Designing an antibody Fv against a Pseudomonas response regulator

The target was a response regulator containing CheY-like receiver, AAA-type ATPase and DNA-binding domains, from an unclassified Pseudomonas.

Target sequence (possibly a single domain): MDQPTNAPSTLPRALVVEDEDIVRELVALVLEDLGVETVITKSADEGLAEFEKDPGAWDLVVTDVMTPGRRNGHDLAWAVAQARPELKIIVLSGYPRNPAKRYPDTATYLVKPWSIPQLQRLVNTAVRRSSGDRSVFPEGAGRFE

Starting Fv, with each chain numbered sequentially: VH: DVQLQESGPGLVKPSQSLSLTCSVTGYSIFDRYRWNWIRQFPGNKLEWMGYIGKGGKTSYNPSLKNRVSITRDTSKNQFFLKLNSVTAEDTARYYCTRSRIGNAYWGQGTLVTVSA VL: DIVMTQSQKFMSTSVGDRVSITCKASQNIMMLVAWYQQKPGQSPKLLIYSATQRYTGVPDRFTGSGSGTDFTLTINNMKSEDLADYFCQQFSLLSSTFGAGTKLELK

Predicted complex (target, then binder):
């Protein structure tokens, strides 16, 4: 039996949209390691619904492009950018960006295959704001051994 | 600095439960990392049994799910293995470990023999 | 259930050789692999985590490569102290499995 937590969270909070089990669990592990609390959904439709419940609650959005349902990760990224123009978005994509299309300025596209260090660097940038603010990360953050 | 040490009975009779303790020094088990039990059979085969992690959440090897439980006492900085209904096939060296995507810290392991 | 296959149980090698030990996953596991060295009477020691990341203190002659389903641990300039058993391990957040091991022996 685990102990309940006594303190409200002061950690950064991320919305994660990923339907593939292993990728979803890996993204969650990276975020948890960096002291980022997560809310996980399995489609961009669910992600948008969760975002819209409280658009101010988020410090980061991580979404795959291809998800079930009507909307994809590009659609979600645009909706988030319109509602929260300062909020950083990481988009996990199977393809490089199409130069003929527009993308939100706050979205960084991480093209597959990607590595744990690549995602770590993007998350650190997205939630840190300024370099070296170690007070927002747990002891030992960034080490996966 | 971080050290894990297994303790418990070295001999268990068939059909009984195996109970082991992992005592951790140099790091709190409360909120970070996964705290695993891994066993090594005669012949050197390794088997991950399960872990306990943040919030006391557990995950178990499906081949052992009905027999294994892992618990913890954060005030003593210890976590525990219970394996029910043991047979001679459960004879192994039992390790506790700390991990993320890699088990960097291992105890010495404790040999448990299941014999009548 | 994800099976990790180390197809060679034994490998004969000589000091100075480049040795490659392989591990194949039964499905795509991205980079979620660790490699271990184990000498008689000792606990396994972590060499490589996340398929390619060398653990602290591990000599740089040990390298890990691969992603997806095919993974390799390479020892460049093999030394006598590298004679050991080598295991791969896959990590999913729900379960984990080890390969059966590869034993390095002198020719």
């Amino acid at each position: 039996m685990d102990q309940p937590t006594n303190a409200p969270s002061t950690l950064p909070r991320a919305l994660v949209v990923e339907d593939e089990d292993i990728v979803r669990e890996l993204v969650a592990l990276v975020l948890e390691d960096l002291g980022v609390e997560t809310v996980i959904t399995k489609s961009a439709d669910e992600g948008l619904a969760e975002f819209e419940k409280d658009p101010g609650a988020w410090d980061l959005v991580v979404t795959d492009v291809m998800t079930p349902g009507r909307r994809n990760g590009h659609d979600l990224a645009w909706a988030v950018a319109q509602a929260r123009p300062e909020l950083k978005i990481i988009v996990l994509s199977g393809y490089p960006r199409n130069p003929a299309k527009r993308y939100p300025d706050t979205a960084t596209y991480l093209v597959k295959p990607w590595s744990i260090p690549q995602l770590q660097r993007l998350v650190n940038t997205a939630v840190r704001r300024s370099s070296g603010d170690r007070s927002v990360f747990p002891e030992g953050a960034g080490r996966f051994e | 600095d971080v050290q894990l040490q297994e303790s418990g009975p070295g001999l268990v009779k068939p059909s009984q439960s195996l109970s082991l303790t992992c005592s951790v020094t140099g790091y709190s088990i409360f909120d970070r990392y996964r705290w695993n039990w891994i066993r090594q059979f005669p012949g050197n085969k390794l088997e991950w049994m399960g872990y306990i992690g943040k919030g006391g959440k557990t995950s178990y090897n499906p081949s052992l799910k009905n027999r294994v439980s892992i618990t913890r006492d954060t005030s003593k900085n210890q976590f525990f293995l219970k394996l029910n209904s043991v047979t001679a096939e459960d004879t192994a060296r039992y390790y506790c470990t700390r991990s993320r995507i890699g088990n960097a810290y291992w105890g010495q392991g404790t040999l448990v023999t299941v014999s009548a | 259930d994800i099976v990790m296959t180390q197809s060679q149980k034994f490998m004969s090698t000589s000091v100075g050789d480049r040795v490659s030990i392989t591990c194949k996953a039964s499905q795509n596991i991205m980079m979620l692999v660790a490699w271990y060295q184990q000498k008689p009477g000792q606990s396994p020691k972590l060499l490589i985590y996340s398929a390619t990341q060398r653990y602290t203190g591990v000599p740089d002659r040990f390298t890990g490569s691969g992603s997806g389903t095919d993974f390799t641990l390479t020892i460049n300039n093999m030394k006598s102290e590298d004679l050991a058993d080598y295991f791969c391990q896959q990590f999913s957040l729900l379960s984990s499995t080890f390969g059966a091991g590869t034993k390095l022996e002198l020719k």

All structures and binding outcomes here were computed, not measured.

1. Heavy R34->Y / light M30->I / light Q53->N ranked worse than the starting design. The variant had no reliable pose. In CDR-L1, light M30 had rested on a hydrophobic patch of target I22, V23, L26 and W114, which branched isoleucine may fit less well, although the three substitutions could not be separated.

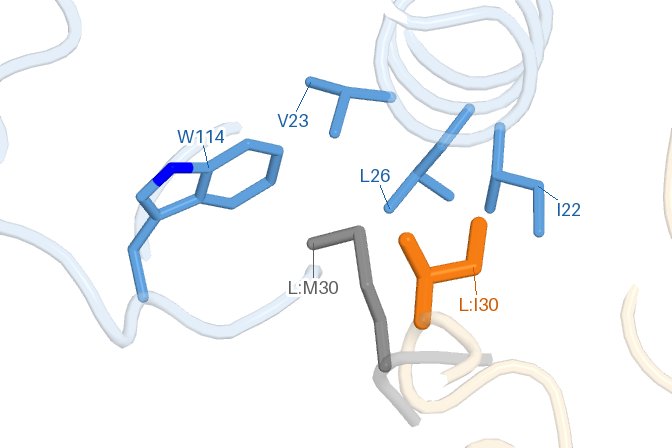
Light M30->I overlaid on the earlier pose near target I22, V23, L26 and W114, with the old side chain gray, the new orange and the target blue. In every panel, a dashed line is a polar contact in that particular model; a bond that most other predictions lack is treated as absent in the text.

2. Heavy G56->R / light Y49->F / light Y55->N was predicted to be harmful, and its placement was uncertain. Light framework residue Y49 had lain against target F144 and E145, and light Y55 against E145. Losing a hydroxyl and a ring may have loosened these contacts. Heavy G56 had made no lasting contact.

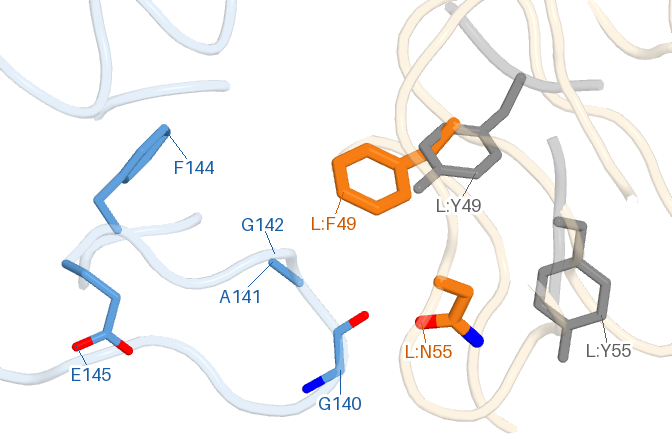
Light Y49->F / light Y55->N near target F144 and E145.

3. Heavy G53->R / light L32->A ranked far better and became the current lead. In CDR-H2, heavy R53 formed a salt bridge with target E32, where glycine had contributed no stable contact. Light A32 met target L26, whereas leucine had met I22. The pose shifted, and the salt bridge to target D33 passed from heavy R32 to heavy R34, which also reached target L29. Charge pairing and a closer fit around the smaller alanine may both have helped.

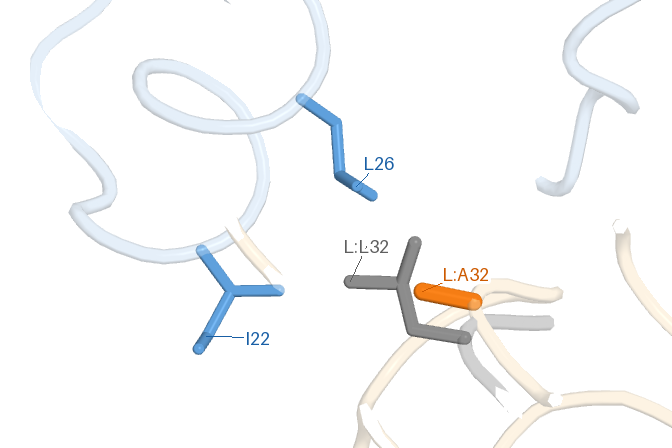
Light L32->A beside target I22 and L26.

4. Light Y49->E / light L94->K was predicted to be beneficial and was carried forward. Light E49 gave up the tyrosine's contact with target F144, while light K94 in CDR-L3 kept leucine's contact with target E25. Lysine may suit that acidic neighbor, but no new salt bridge appeared, and heavy R34 lost its bridge to target D33. The contacts did not explain the gain.

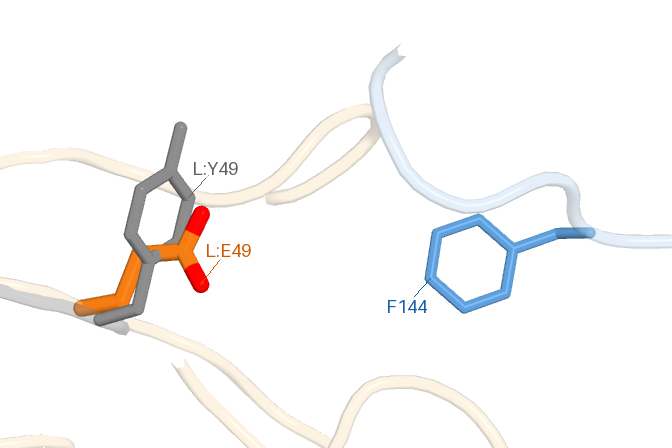
Light Y49->E near target F144.

5. Light S50->P / light Y55->R ranked far worse than the current lead. No dependable pose emerged. Light S50 in CDR-L2 had hydrogen-bonded to the backbone of target I116, while light Y55 no longer made a stable contact. Proline lacks the hydroxyl and constrains the loop, making it a plausible cause.

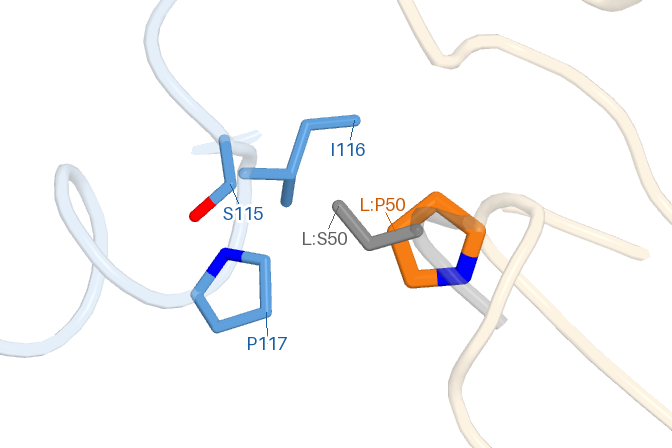
Light S50->P beside target S115, I116 and P117.

6. Light M31->D / light F91->M was predicted to be deleterious. In a shifted pose, light D31 traded methionine's packing on target P113 and W114 for contact and a backbone hydrogen bond with I116, while light S50 lost its bond there. Light F91 in CDR-L3 had lain against target I116, but methionine made no lasting contact, suggesting that the ring filled this hydrophobic space better.

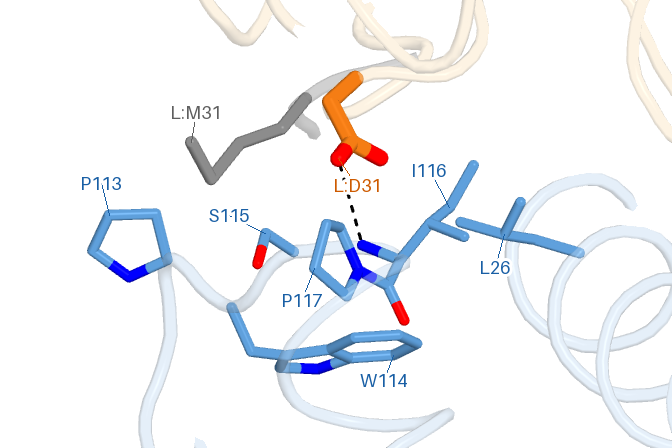
Light M31->D near target P113, W114, S115 and I116.

7. Heavy R100->N / heavy Y105->N ranked worse. In CDR-H3, heavy R100 had formed salt bridges with target D33 and E139 and a hydrogen bond with Q120. Short, neutral asparagine only grazed the surface, and heavy N105 lost a marginal contact with target R143. Heavy R34 regained its bridge to target D33 as the pose moved, apparently without compensating.

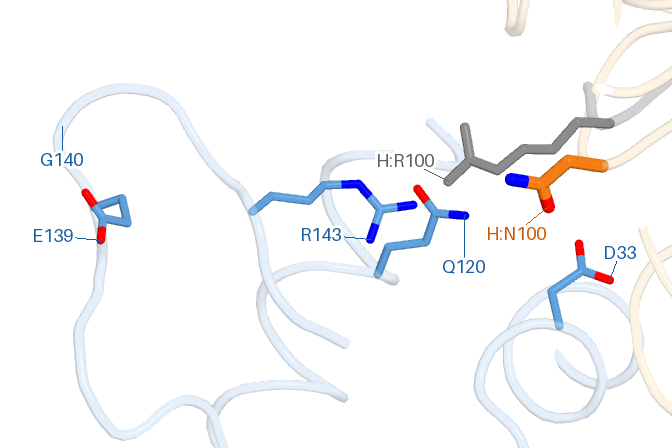
Heavy R100->N near target D33, Q120 and E139.

8. Light M31->D / light K94->Y was predicted to be strongly harmful. The complex could not be modelled with confidence. Light M31 had covered target P113, W114 and S115, and light K94 had touched E25. Since the aspartate had permitted a pose in variant 6, suspicion fell on placing a bulky, neutral ring beside target E25.

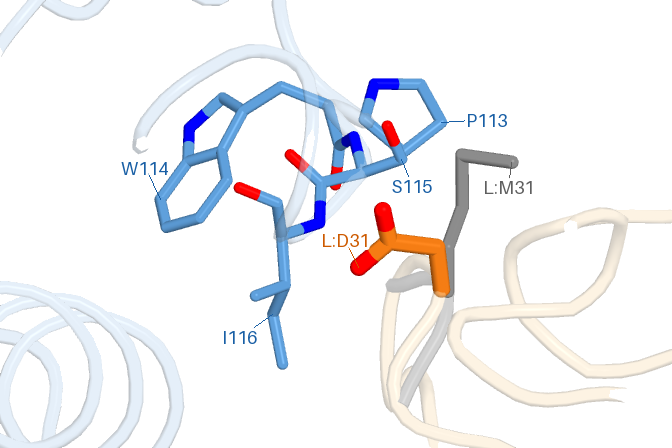
Light M31->D overlaid on the earlier pose near target P113, W114, S115 and I116.

9. Light S50->V / light Y55->N ranked far worse, with no trustworthy pose. Valine could not reproduce the serine's hydrogen bond to target I116, and its branching may have crowded the site. The accompanying loss of light Y55 again prevented a firm attribution.

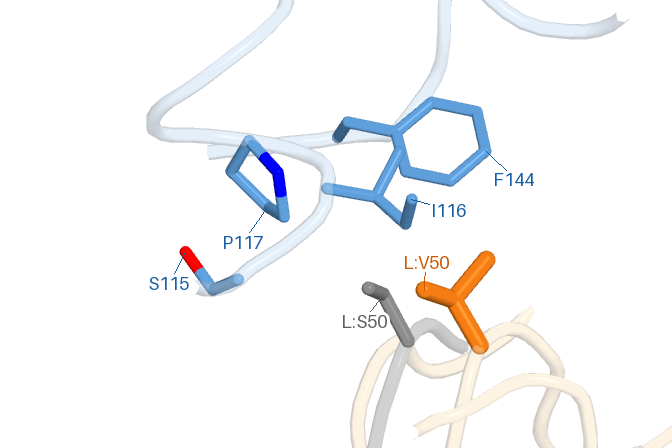
Light S50->V beside target S115, I116 and P117.

10. For heavy R53->I / light S92->I, the predicted effect was deleterious. Heavy I53 only brushed target E32, where arginine had formed a salt bridge. Light I92 packed against target I22, E25 and L26 in a shifted pose but lost serine's hydrogen bond to E25. Extra hydrophobic contact seemed a poor exchange for polar pairing with these glutamates.

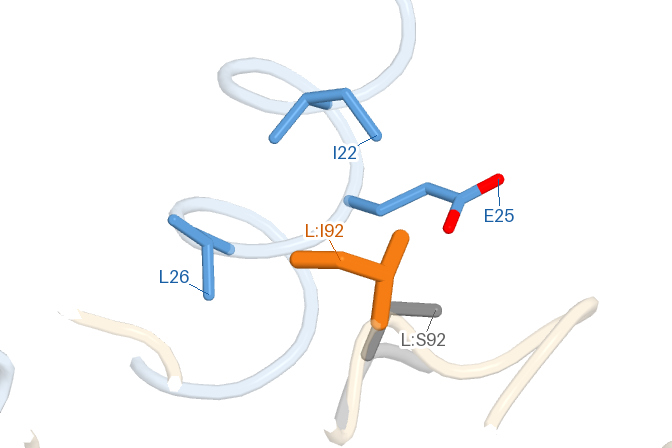
Light S92->I beside target I22, E25 and L26.

11. Heavy R32->K / heavy R34->S / light S50->F was predicted to be very harmful. Its pose was unreliable. In CDR-H1, heavy R32 had hydrogen-bonded to the backbone of target P138, and heavy R34 had rested on L29. Shortening these side chains may have hurt, as may fitting a large ring at light 50, beside target I116.

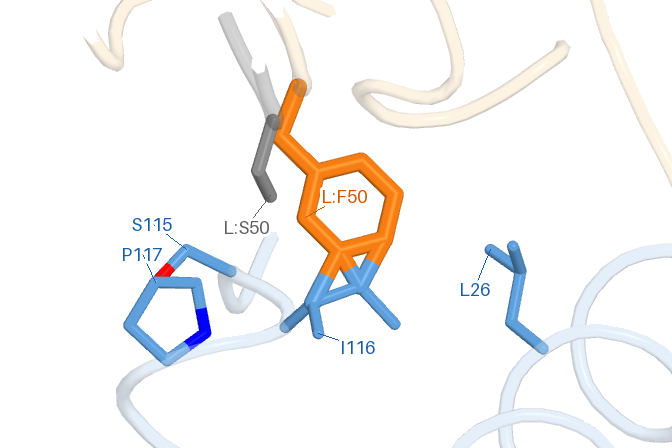
Light S50->F near target L26, S115, I116 and P117.

12. Heavy R34->L / heavy R100->M ranked worse. Heavy L34 lost arginine's contact with target L29. Heavy M100 packed against target L29, E32 and D33 but could form no salt bridges. Although light E49 gained a bridge to target R143, the result, like variant 7, suggested that length alone was insufficient at heavy 100 and that positive charge mattered.

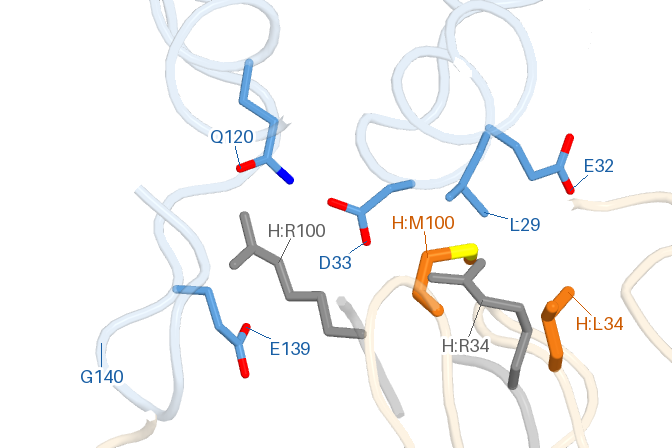
Heavy R34->L / heavy R100->M near target L29, E32, D33 and E139.

13. Light F91->V / light S92->H was predicted to be strongly deleterious. Light V91 lost the ring's contact with target I116 and scarcely reached L26. Light H92 met target I22 instead of hydrogen-bonding to E25. The pose shifted, and heavy R34 left target L29. CDR-L3 appeared to prefer a large aromatic residue followed by a small polar one.

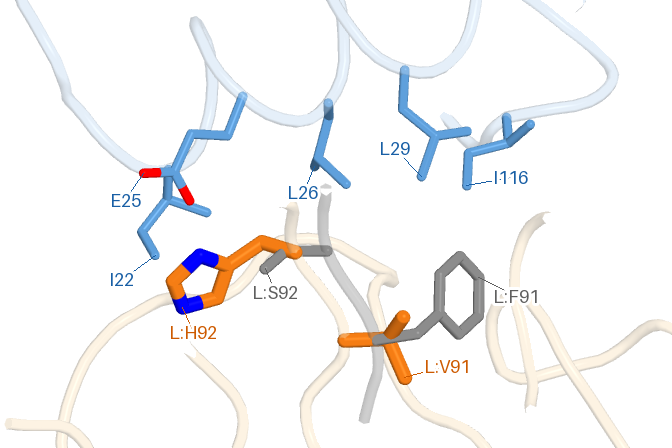
Light F91->V / light S92->H near target I22, E25, L26 and I116.

14. Heavy K54->R / light I29->V / light M31->D ranked better and became the current lead. Heavy K54 had only skimmed target L11 and E32, whereas arginine, with its broad guanidinium group, bridged both E32 and E37. Light V29 remained peripheral. In the shifted pose, light D31 again took over the backbone hydrogen bond to target I116 from light S50, while light F91 gained contact with target L29. The aspartate's recurring contacts suggested that variant 6 had suffered from its other substitution, though none of these three was tested alone.

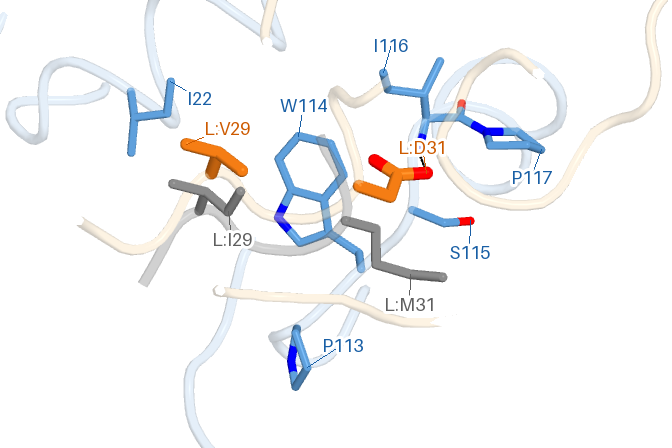
Light I29->V / light M31->D near target I22, W114, S115 and I116.

15. Heavy F30->L / heavy R34->Q / heavy G55->Y ranked far worse. Neither residue at heavy 30 made a stable contact, and heavy Q34 kept only a faint touch on target L29. Unlike glycine, heavy Y55 reached target T5, A7 and P8 near the N terminus. The pose moved, however, and heavy R54 lost its bridge to target E32, which may have outweighed the added contacts.

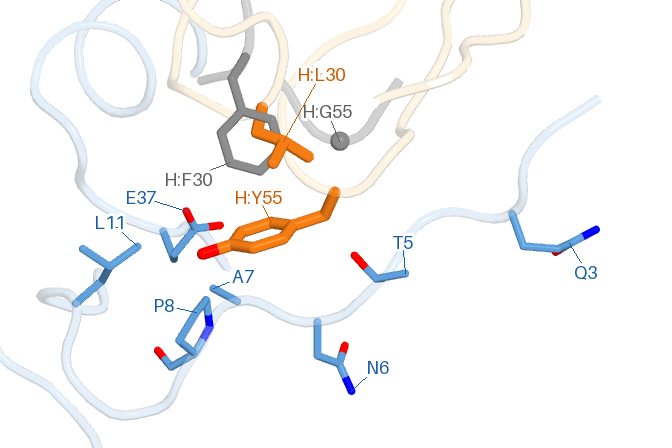
Heavy F30->L / heavy G55->Y near target T5, A7 and P8.

16. A large deleterious effect was predicted for heavy R34->S / light L93->V. Heavy S34 lost contact with target L29, and light V93 touched target E25 instead of A28 and L29. Two side chains had thus withdrawn from the same leucine, possibly explaining the shift that also broke the bridge from heavy R54 to target E32.

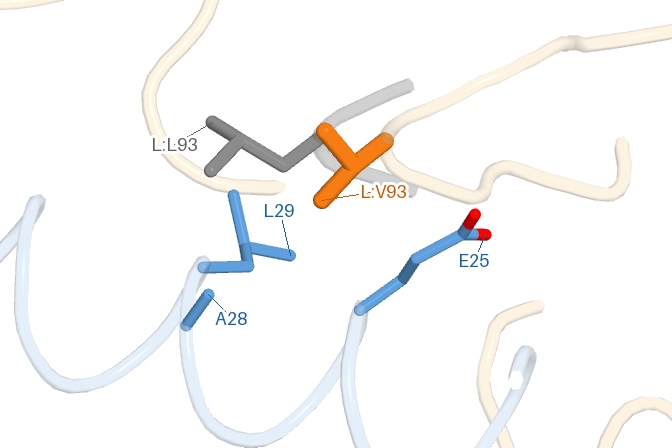
Light L93->V near target E25, A28 and L29.

Variant 14 was the best overall, ranking far better than the start with a confidently predicted interface. It carried heavy G53->R / heavy K54->R / light I29->V / light M31->D / light L32->A / light Y49->E / light L94->K.

Final sequence: VH: DVQLQESGPGLVKPSQSLSLTCSVTGYSIFDRYRWNWIRQFPGNKLEWMGYIRRGGKTSYNPSLKNRVSITRDTSKNQFFLKLNSVTAEDTARYYCTRSRIGNAYWGQGTLVTVSA VL: DIVMTQSQKFMSTSVGDRVSITCKASQNVMDAVAWYQQKPGQSPKLLIESATQRYTGVPDRFTGSGSGTDFTLTINNMKSEDLADYFCQQFSLKSSTFGAGTKLELK

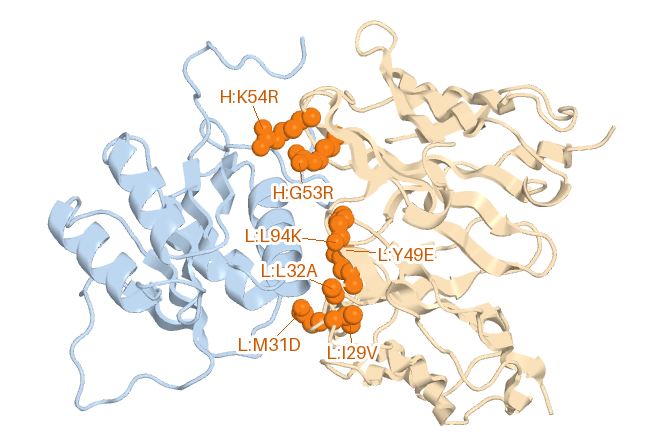
The final complex, with the target pale blue, the binder pale orange and side chains differing from the start as orange spheres.

The predictions favored heavy-chain arginines facing the target's acidic residues: heavy R53 and R54 at E32, with R54 also reaching E37, and heavy R32 and R100 at D33. On the hydrophobic surface, they favored light M30 against target V23, L26 and W114, a small light A32 at L26, and an aromatic light F91 against L29 and I116. Light L93 and the long side chain of heavy R34 also covered target L29. Around the edges, light D31 bonded to the target I116 backbone, and light K94 and a small polar residue at light 92 appeared to suit target E25.

The predictions disfavored replacing heavy R34, neutralizing heavy 53 or 100, shrinking light 91 or 93, and enlarging light 50 or 92. Because substitutions always came in groups, each of these preferences remained an inference.